Target, phospholipase A2 from Laurasiatheria (possibly one domain of it): MKGLFMLAWLLACSVPAVPGSLLDLKSMIEKVTGKPALKSYGFYGCHCGWGGRGTPKDGTDWCCWKHDRCYAQLETQDCDVLTQAYRYRVAWGFVICEHGSRCQRQLCACDQKFVYCLKRNMRSYNPLYQYFPNFLCT
Starting binder, an 86-residue minibinder: QESSKEKIEELIKELNELIKEGKFEEAQQAIKMFMKEFPDPEQEEIILKIISRFMKMQKKFESLESFEFIFEFEEDDEEFDEEDKQ

This is the structural model for those sequences.
């Protein structure tokens, strides 16, 4: 049983492209914060990246917690948050979500609120949380 | 020299073993520690690919609780599985 997931996992590392929704999120974070997205926020605290448990460590981690909840709500509405690409642009520091389907607009809005939250919390960004150990998330 | 590719391949082997044992949180932690120890911007895209596949596999595992996923997946997937054994 788990052997089937092992085979799929091995094949995944040889071929697949990064899903469009992750590329859109990465791009938006970098344009708004000026920081490299994956390094700065991909593993931060207890909630930044994917999944998570425990109390958010600080303001940046709370942004991630809220973003996770935003995505969870979209998933209950049959939106594929992991793969759905959307279109947006940045003008003078403002994120503008362009026209699209309901899922595209709502996903873009989740990411928009998220990157504004990250920007507001940049002063309290703590490098000690950049790669925070999961076992300390209680 | 061991190139960055060899370190990625070692990570993938570790992840496969952890996932085989159902240790998804430990797999997540392994990715996190890898990024901490080997901060290489050129690896970012392949790490994103690894993360996206891990998230999809985890999501499939969660949906299995509401389906008899193994039986239906076995009919679709094991017919293509090269390692057809226990």

Phospholipase A2 is an enzyme that cuts fatty acids from phospholipids. The effects described here, structures and outcomes alike, are computed by a structure prediction model, not measured, and real binding may differ.

The site is largely greasy, with W9, V18, L38, F43, W50 and L82 of the target exposed to the binder. Charge sits among them: K26 and R53 are positive, E75 negative. The starting binder covers this surface mainly with helices 2 and 3. On helix 2, E25 pairs with the target's R53, while I31 and M35 lie on nonpolar residues. On helix 3, E44 pairs with K26, I47 and L48 cover L38, and K59 pairs with E75. Each variant below is compared with the incumbent, the best design so far.

## Trial 1: E45N + F54L

Q: Indicate whether E45N + F54L raises, lowers or preserves predicted binding to the target.

A: It raises it, by prediction, so both replacements are carried forward. On helix 3, F54 lies against the target's W50, and L54 still does. Residue 45 only grazes V18 either way. The pose shifts, bringing the binder's F24, A27 and Q58 onto W50, while I51 leaves it. Leucine is smaller than phenylalanine but still nonpolar, which may suit this crowded spot. The two replacements came together, so neither can claim the gain.

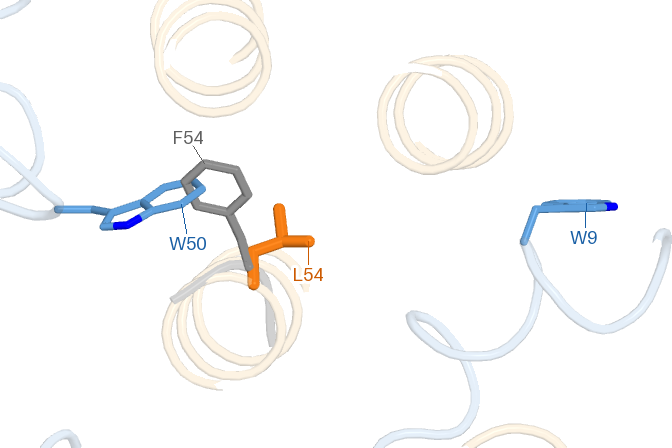
F54L beside the target's W9 and W50, with the old side chain gray, the new one orange and the target's residues blue. These views use one predicted model apiece and draw its polar contacts as dashes; some don't hold up in repeat predictions, and the text doesn't count them.

## Trial 2: L48V + S52Q + E74D + D77F

Q: Does L48V + S52Q + E74D + D77F bring about stronger predicted binding than the incumbent's?

A: No; predicted binding about matches it, and the incumbent stays. V48 trades the target's V18 for L22 and L23, keeping K26 and L38. Q52 leaves P19 for L22 and L82, and its side chain hydrogen-bonds to L82's backbone. Against that, Q29 loses its hydrogen bond to N134's backbone, and K32 and M35 each lose a neighbor. Gains and losses may simply offset. Positions 74 and 77 have little to do with the target.

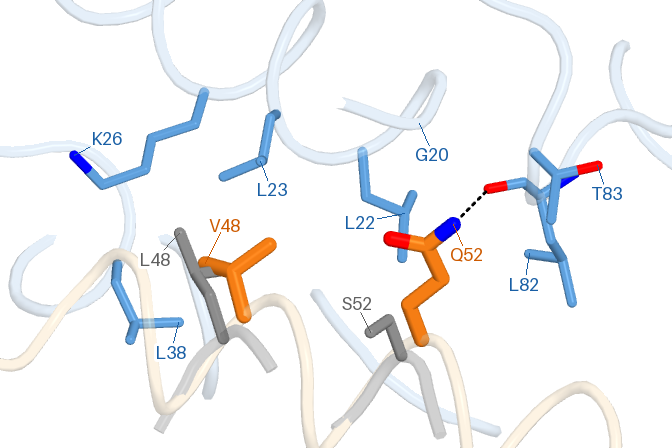
L48V and S52Q near the target's G20, L22, L23, K26, L38, L82 and T83.

## Trial 3: E44R

Q: Is this binder a worse predicted binder after E44R than the incumbent is?

A: Yes, far worse, and the replacement is dropped. The model no longer places the binder with any confidence, so there are no new contacts to read. In the incumbent, E44 touches the target's L38 and sits uncomfortably near E30, another negative residue. Arginine might seem to cure that, but the target's positive K26 is also close by, and repulsion there is one possible reason for the collapse.

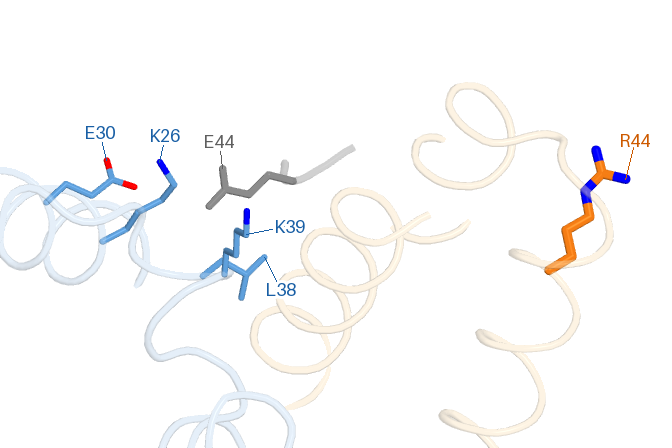
E44R, laid onto the earlier design's pose, with the target's K26, E30, L38 and K39.

## Trial 4: E17R + E44S

Q: Which direction does the predicted affinity for the target move with E17R + E44S?

A: Downward, so the incumbent stays. Residue 17, on helix 1, has no lasting target contact before or after. Serine at 44 is short and uncharged: it only grazes L38, and the negative charge near K26 is gone, which may be what costs the variant. E25 gains a hydrogen bond from its own backbone to the target's N134, yet the prediction still falls. The pairing leaves E17R's share unknown.

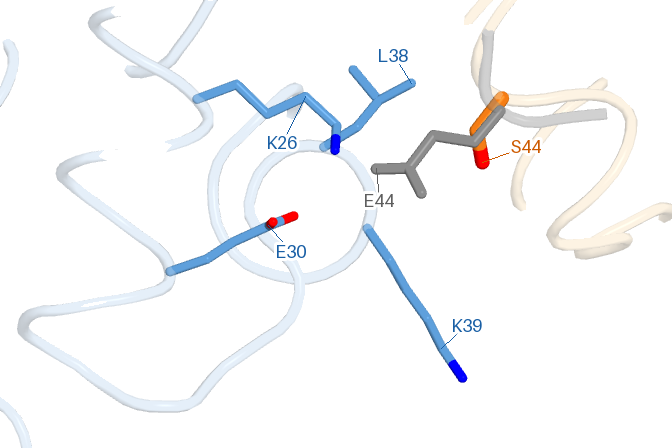
E44S with the target's K26, E30, L38 and K39.

## Trial 5: K49M + E74L

Q: Is the K49M + E74L variant worth pursuing for binding?

A: Not on this prediction; binding is about unchanged, and the incumbent stays. K49 gives up a hydrogen bond from its side chain to the backbone of the target's V15, along with its contact with V18. M49 lightly touches C13, P16 and V18 instead. Methionine is nonpolar, as is much of this patch, which may make up for the lost bond. Residue 74 meets nothing on the target in either design.

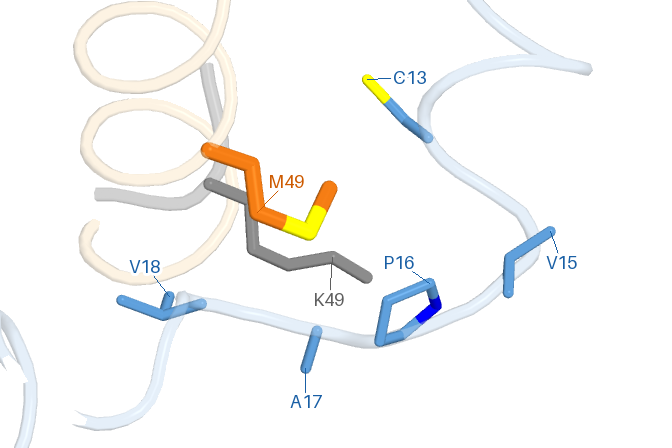
K49M with the target's C13, V15, P16, A17 and V18.

## Trial 6: A27F

Q: Does A27F render the binder less effective at binding the target, by prediction?

A: Yes, far less effective, and the replacement is dropped. On helix 2, A27 rests against the target's W50. With phenylalanine there, the model finds no pose it trusts. A match of two aromatic residues can look appealing, but phenylalanine is much larger than alanine, and the likeliest inference is that this close-fitting spot has no room for it.

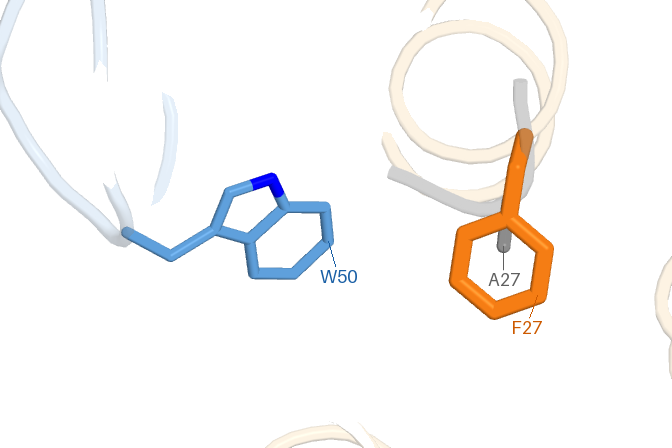
A27F beside the target's W50.

## Trial 7: I12V

Q: Indicate whether I12V raises, lowers or preserves predicted binding to the target.

A: It roughly preserves it, so the incumbent stays. I12, on helix 1, lies against the target's W9; V12 merely grazes L10 after a shift in the pose. Valine is only slightly smaller than isoleucine and equally nonpolar. Losing the W9 contact at no predicted cost suggests that this position adds little.

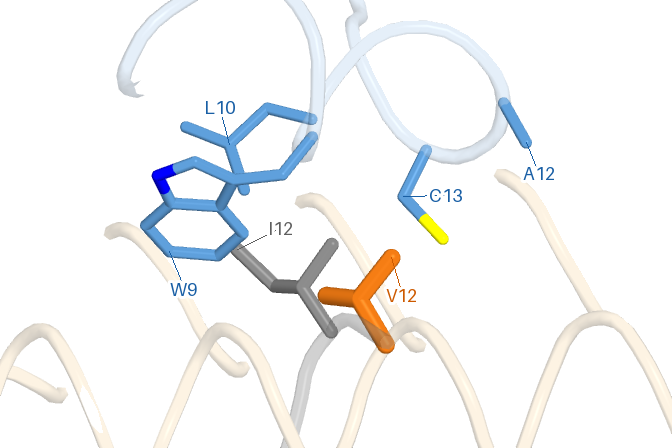
I12V with the target's W9, L10, A12 and C13.

## Trial 8: E25K + S52G

Q: Does E25K + S52G bring about stronger predicted binding than the incumbent's?

A: No, predicted binding weakens, and the incumbent stays. E25 forms a salt bridge with the target's R53. K25 has the same charge as that arginine and finds no lasting partner. G52, with no side chain to offer, grazes L22 and L82 where S52 met P19. Q29 also loses its contacts with N134. The lost charge pair is a plausible cause, but the trial cannot separate it from S52G.

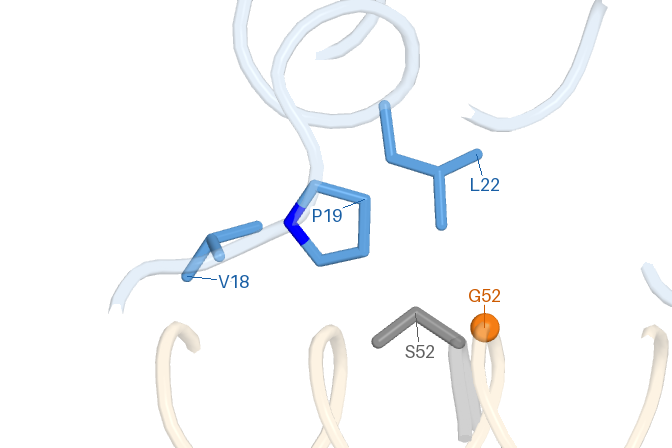
S52G with the target's V18, P19 and L22.

## Trial 9: E44Q + K49F

Q: Is this binder a worse predicted binder after E44Q + K49F than the incumbent is?

A: Yes, far worse, and neither replacement is kept. No trustworthy pose remains. Q44 is close to glutamate in size but lacks its charge, so the loss again fits a need for a negative residue near the target's K26. F49 is a bulky ring in place of a flexible lysine. Either could be to blame, or both.

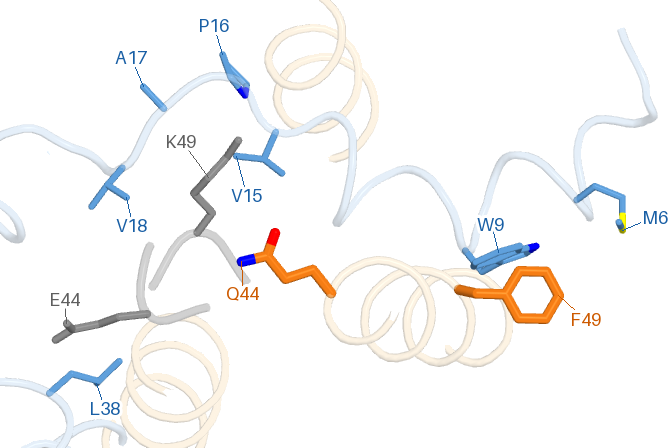
E44Q and K49F, laid onto the earlier design's pose, with the target's M6, W9, V15, P16, A17, V18 and L38.

## Trial 10: E25Y + M35I

Q: Which direction does the predicted affinity for the target move with E25Y + M35I?

A: Downward, so the incumbent stays. Y25 grazes N134 but, being uncharged, cannot replace the salt bridge to R53. I35 keeps the target's L38 and F43 and loses Y131. F24 and A27 also come off W50, while K56 gains a salt bridge with D80. Losing the charge pair is again a reasonable inference, though M35I may contribute.

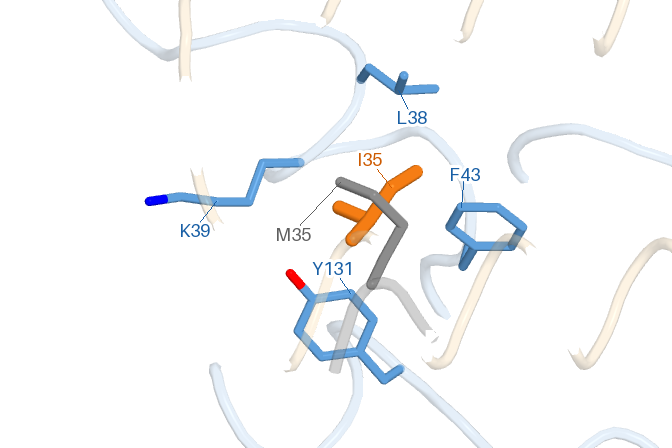
M35I with the target's L38, K39, F43 and Y131.

## Trial 11: K13I + E25Y + Q28N + L48S

Q: Is the K13I + E25Y + Q28N + L48S variant worth pursuing for binding?

A: No, it is predicted to bind far worse, and the incumbent stays. The model has no reliable placement for it. The incumbent's E25 pairs with R53, Q28 lies on W50, and L48 covers V18, K26 and L38; K13 has no lasting contact. Serine is small and polar, a poor match for the greasy surface under L48. With four replacements at once, the blame cannot be divided.

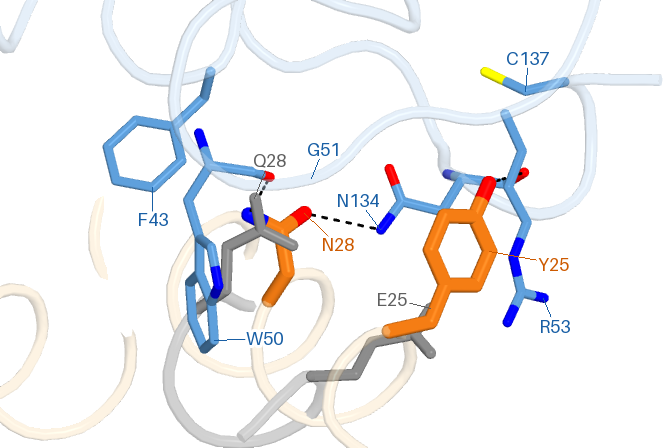
E25Y and Q28N with the target's F43, W50, G51, R53, N134 and C137.

## Trial 12: Q28G + M35V + E44Y + L48F

Q: Does Q28G + M35V + E44Y + L48F render the binder less effective at binding the target, by prediction?

A: Yes, far less effective, and none of the four is kept. Confidence in the pose is lost again. All four positions touch the target in the incumbent: Q28 at W50, M35 at L38, F43 and Y131, E44 at L38, and L48 at V18, K26 and L38. Y44 removes another negative charge near K26, a possible factor, but nothing here isolates it.

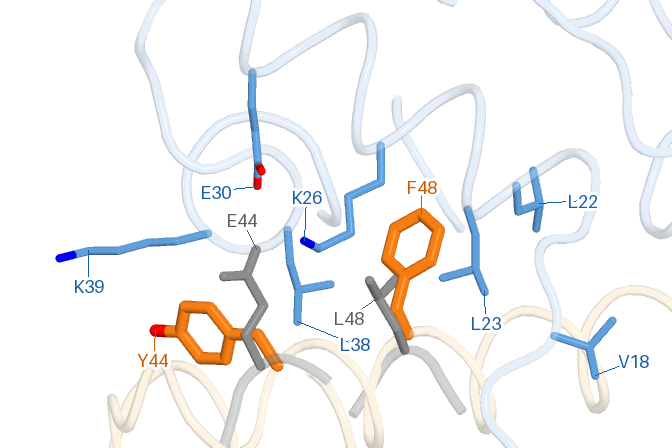
E44Y and L48F with the target's V18, L22, L23, K26, E30, L38 and K39.

## Trial 13: K56I

Q: Indicate whether K56I raises, lowers or preserves predicted binding to the target.

A: It raises it, by prediction, and I56 joins the incumbent. On helix 3, K56 grazes the target's L82 and T83; I56 grazes both and P19 as well. M57 next door gains contact with W9 as the pose shifts. A nonpolar side chain probably suits this edge better than a charged one. This is a single replacement, so the predicted gain belongs to it.

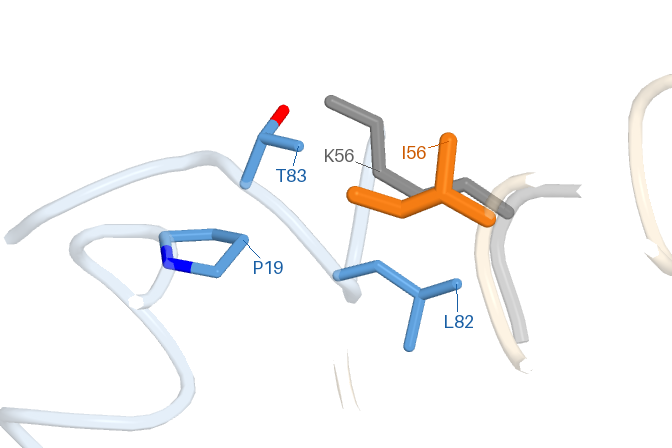
K56I with the target's P19, L82 and T83.

## Trial 14: E9K + I12L + E44D + L48V

Q: Does E9K + I12L + E44D + L48V bring about stronger predicted binding than the incumbent's?

A: Yes, stronger binding is predicted, and all four are carried forward. V48 reaches L22, L23, K26 and L38, where L48 met V18 and K26. D44 keeps the negative charge and the L38 contact, and the strain with E30 is no longer seen; aspartate's shorter side chain may explain that. N45 now hydrogen-bonds to K26. Q29 loses its N134 contacts, and positions 9 and 12 have no lasting ones. The credit stays shared.

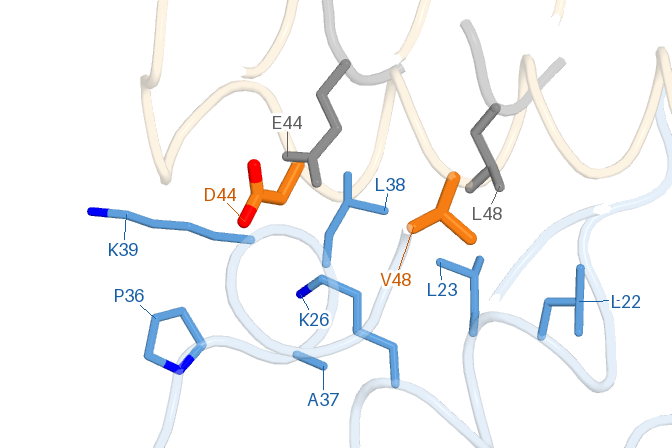
E44D and L48V with the target's L22, L23, K26, P36, A37, L38 and K39.

## Trial 15: I47V

Q: Is this binder a worse predicted binder after I47V than the incumbent is?

A: Yes, it is predicted to bind worse, so I47 stays. Both side chains lie against the target's L38, but valine is smaller and offers less nonpolar surface, a likely reason for the drop. The shifted pose also costs I19 its contact with W9, M57 its contact with A12 and K60 its contact with V15, while M57 gains W9.

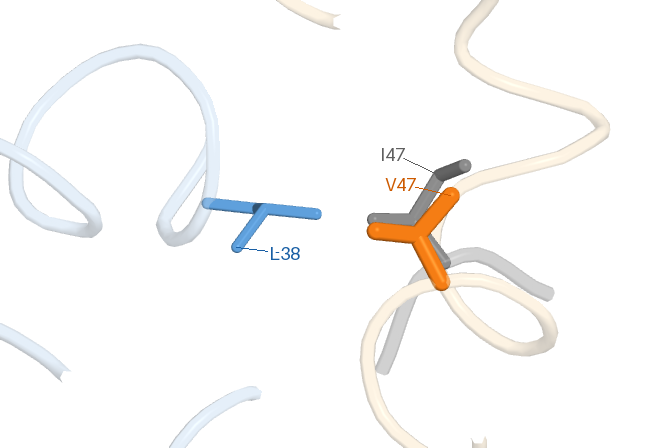
I47V with the target's L38, the old binder laid onto the new pose.

## Trial 16: S52Q + D76T

Q: Which direction does the predicted affinity for the target move with S52Q + D76T?

A: Nowhere much; it stays about put, and so does the incumbent. Q52 settles on L22, and its side chain hydrogen-bonds to L82's backbone, where S52 only grazed its neighbors. The same contacts of I19, M57 and K60 disappear as in the previous trial, this time without a predicted penalty. The new polar contact may offset them. Residue 76 has no lasting target contact.

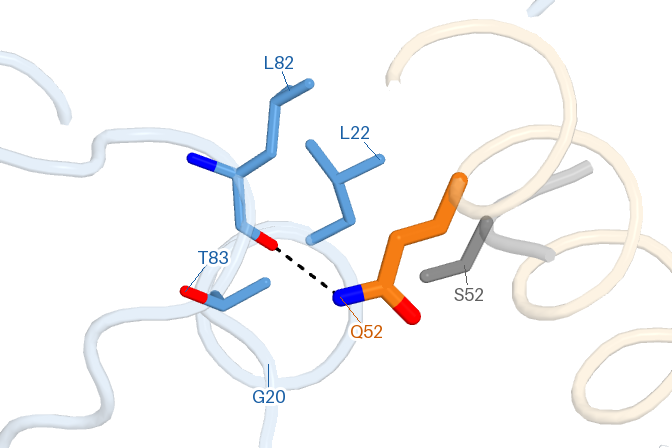
S52Q with the target's G20, L22, L82 and T83, the old binder laid onto the new pose.

## What this target wants from a binder

The best design overall is the trial 14 variant, predicted to bind far better than the start. It carries E9K, I12L, E44D, E45N, L48V, F54L and K56I.

Final binder: QESSKEKIKELLKELNELIKEGKFEEAQQAIKMFMKEFPDPEQDNIIVKIISRLMIMQKKFESLESFEFIFEFEEDDEEFDEEDKQ

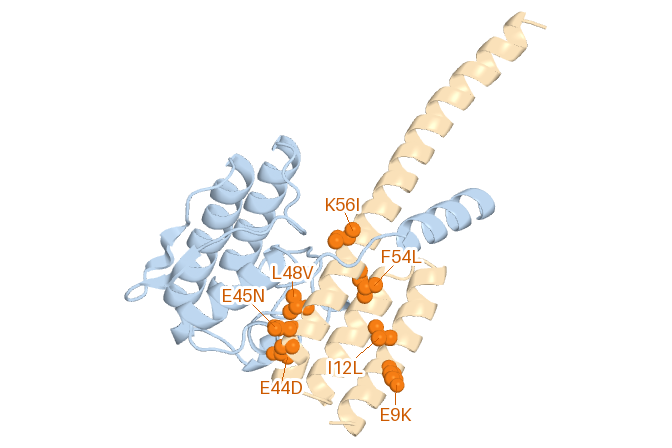
The whole final complex, target pale blue and binder pale orange, with side chains that differ from the start as orange spheres.

The predictions favor a nonpolar face on helix 3. Isoleucine at 47 does better than valine against L38, and isoleucine at 56 beats lysine. Valine at 48 and leucine at 54 sit in the best design, though each arrived with company.

They also favor negative charge in two places. Position 44, near K26, does well with glutamate or aspartate; arginine alone is ruinous, and serine, glutamine and tyrosine all appear in weaker variants. Position 25 does well with glutamate facing R53; lysine and tyrosine appear only in weaker variants, always with other replacements.

Near W50, keep residue 27 small. Q28 and M35 are best left alone, though their replacements were never tried singly.

Positions 12 and 52 look forgiving: valine at 12 and glutamine at 52 change little. Position 49 accepts methionine, while phenylalanine there is clouded by its partner, E44Q.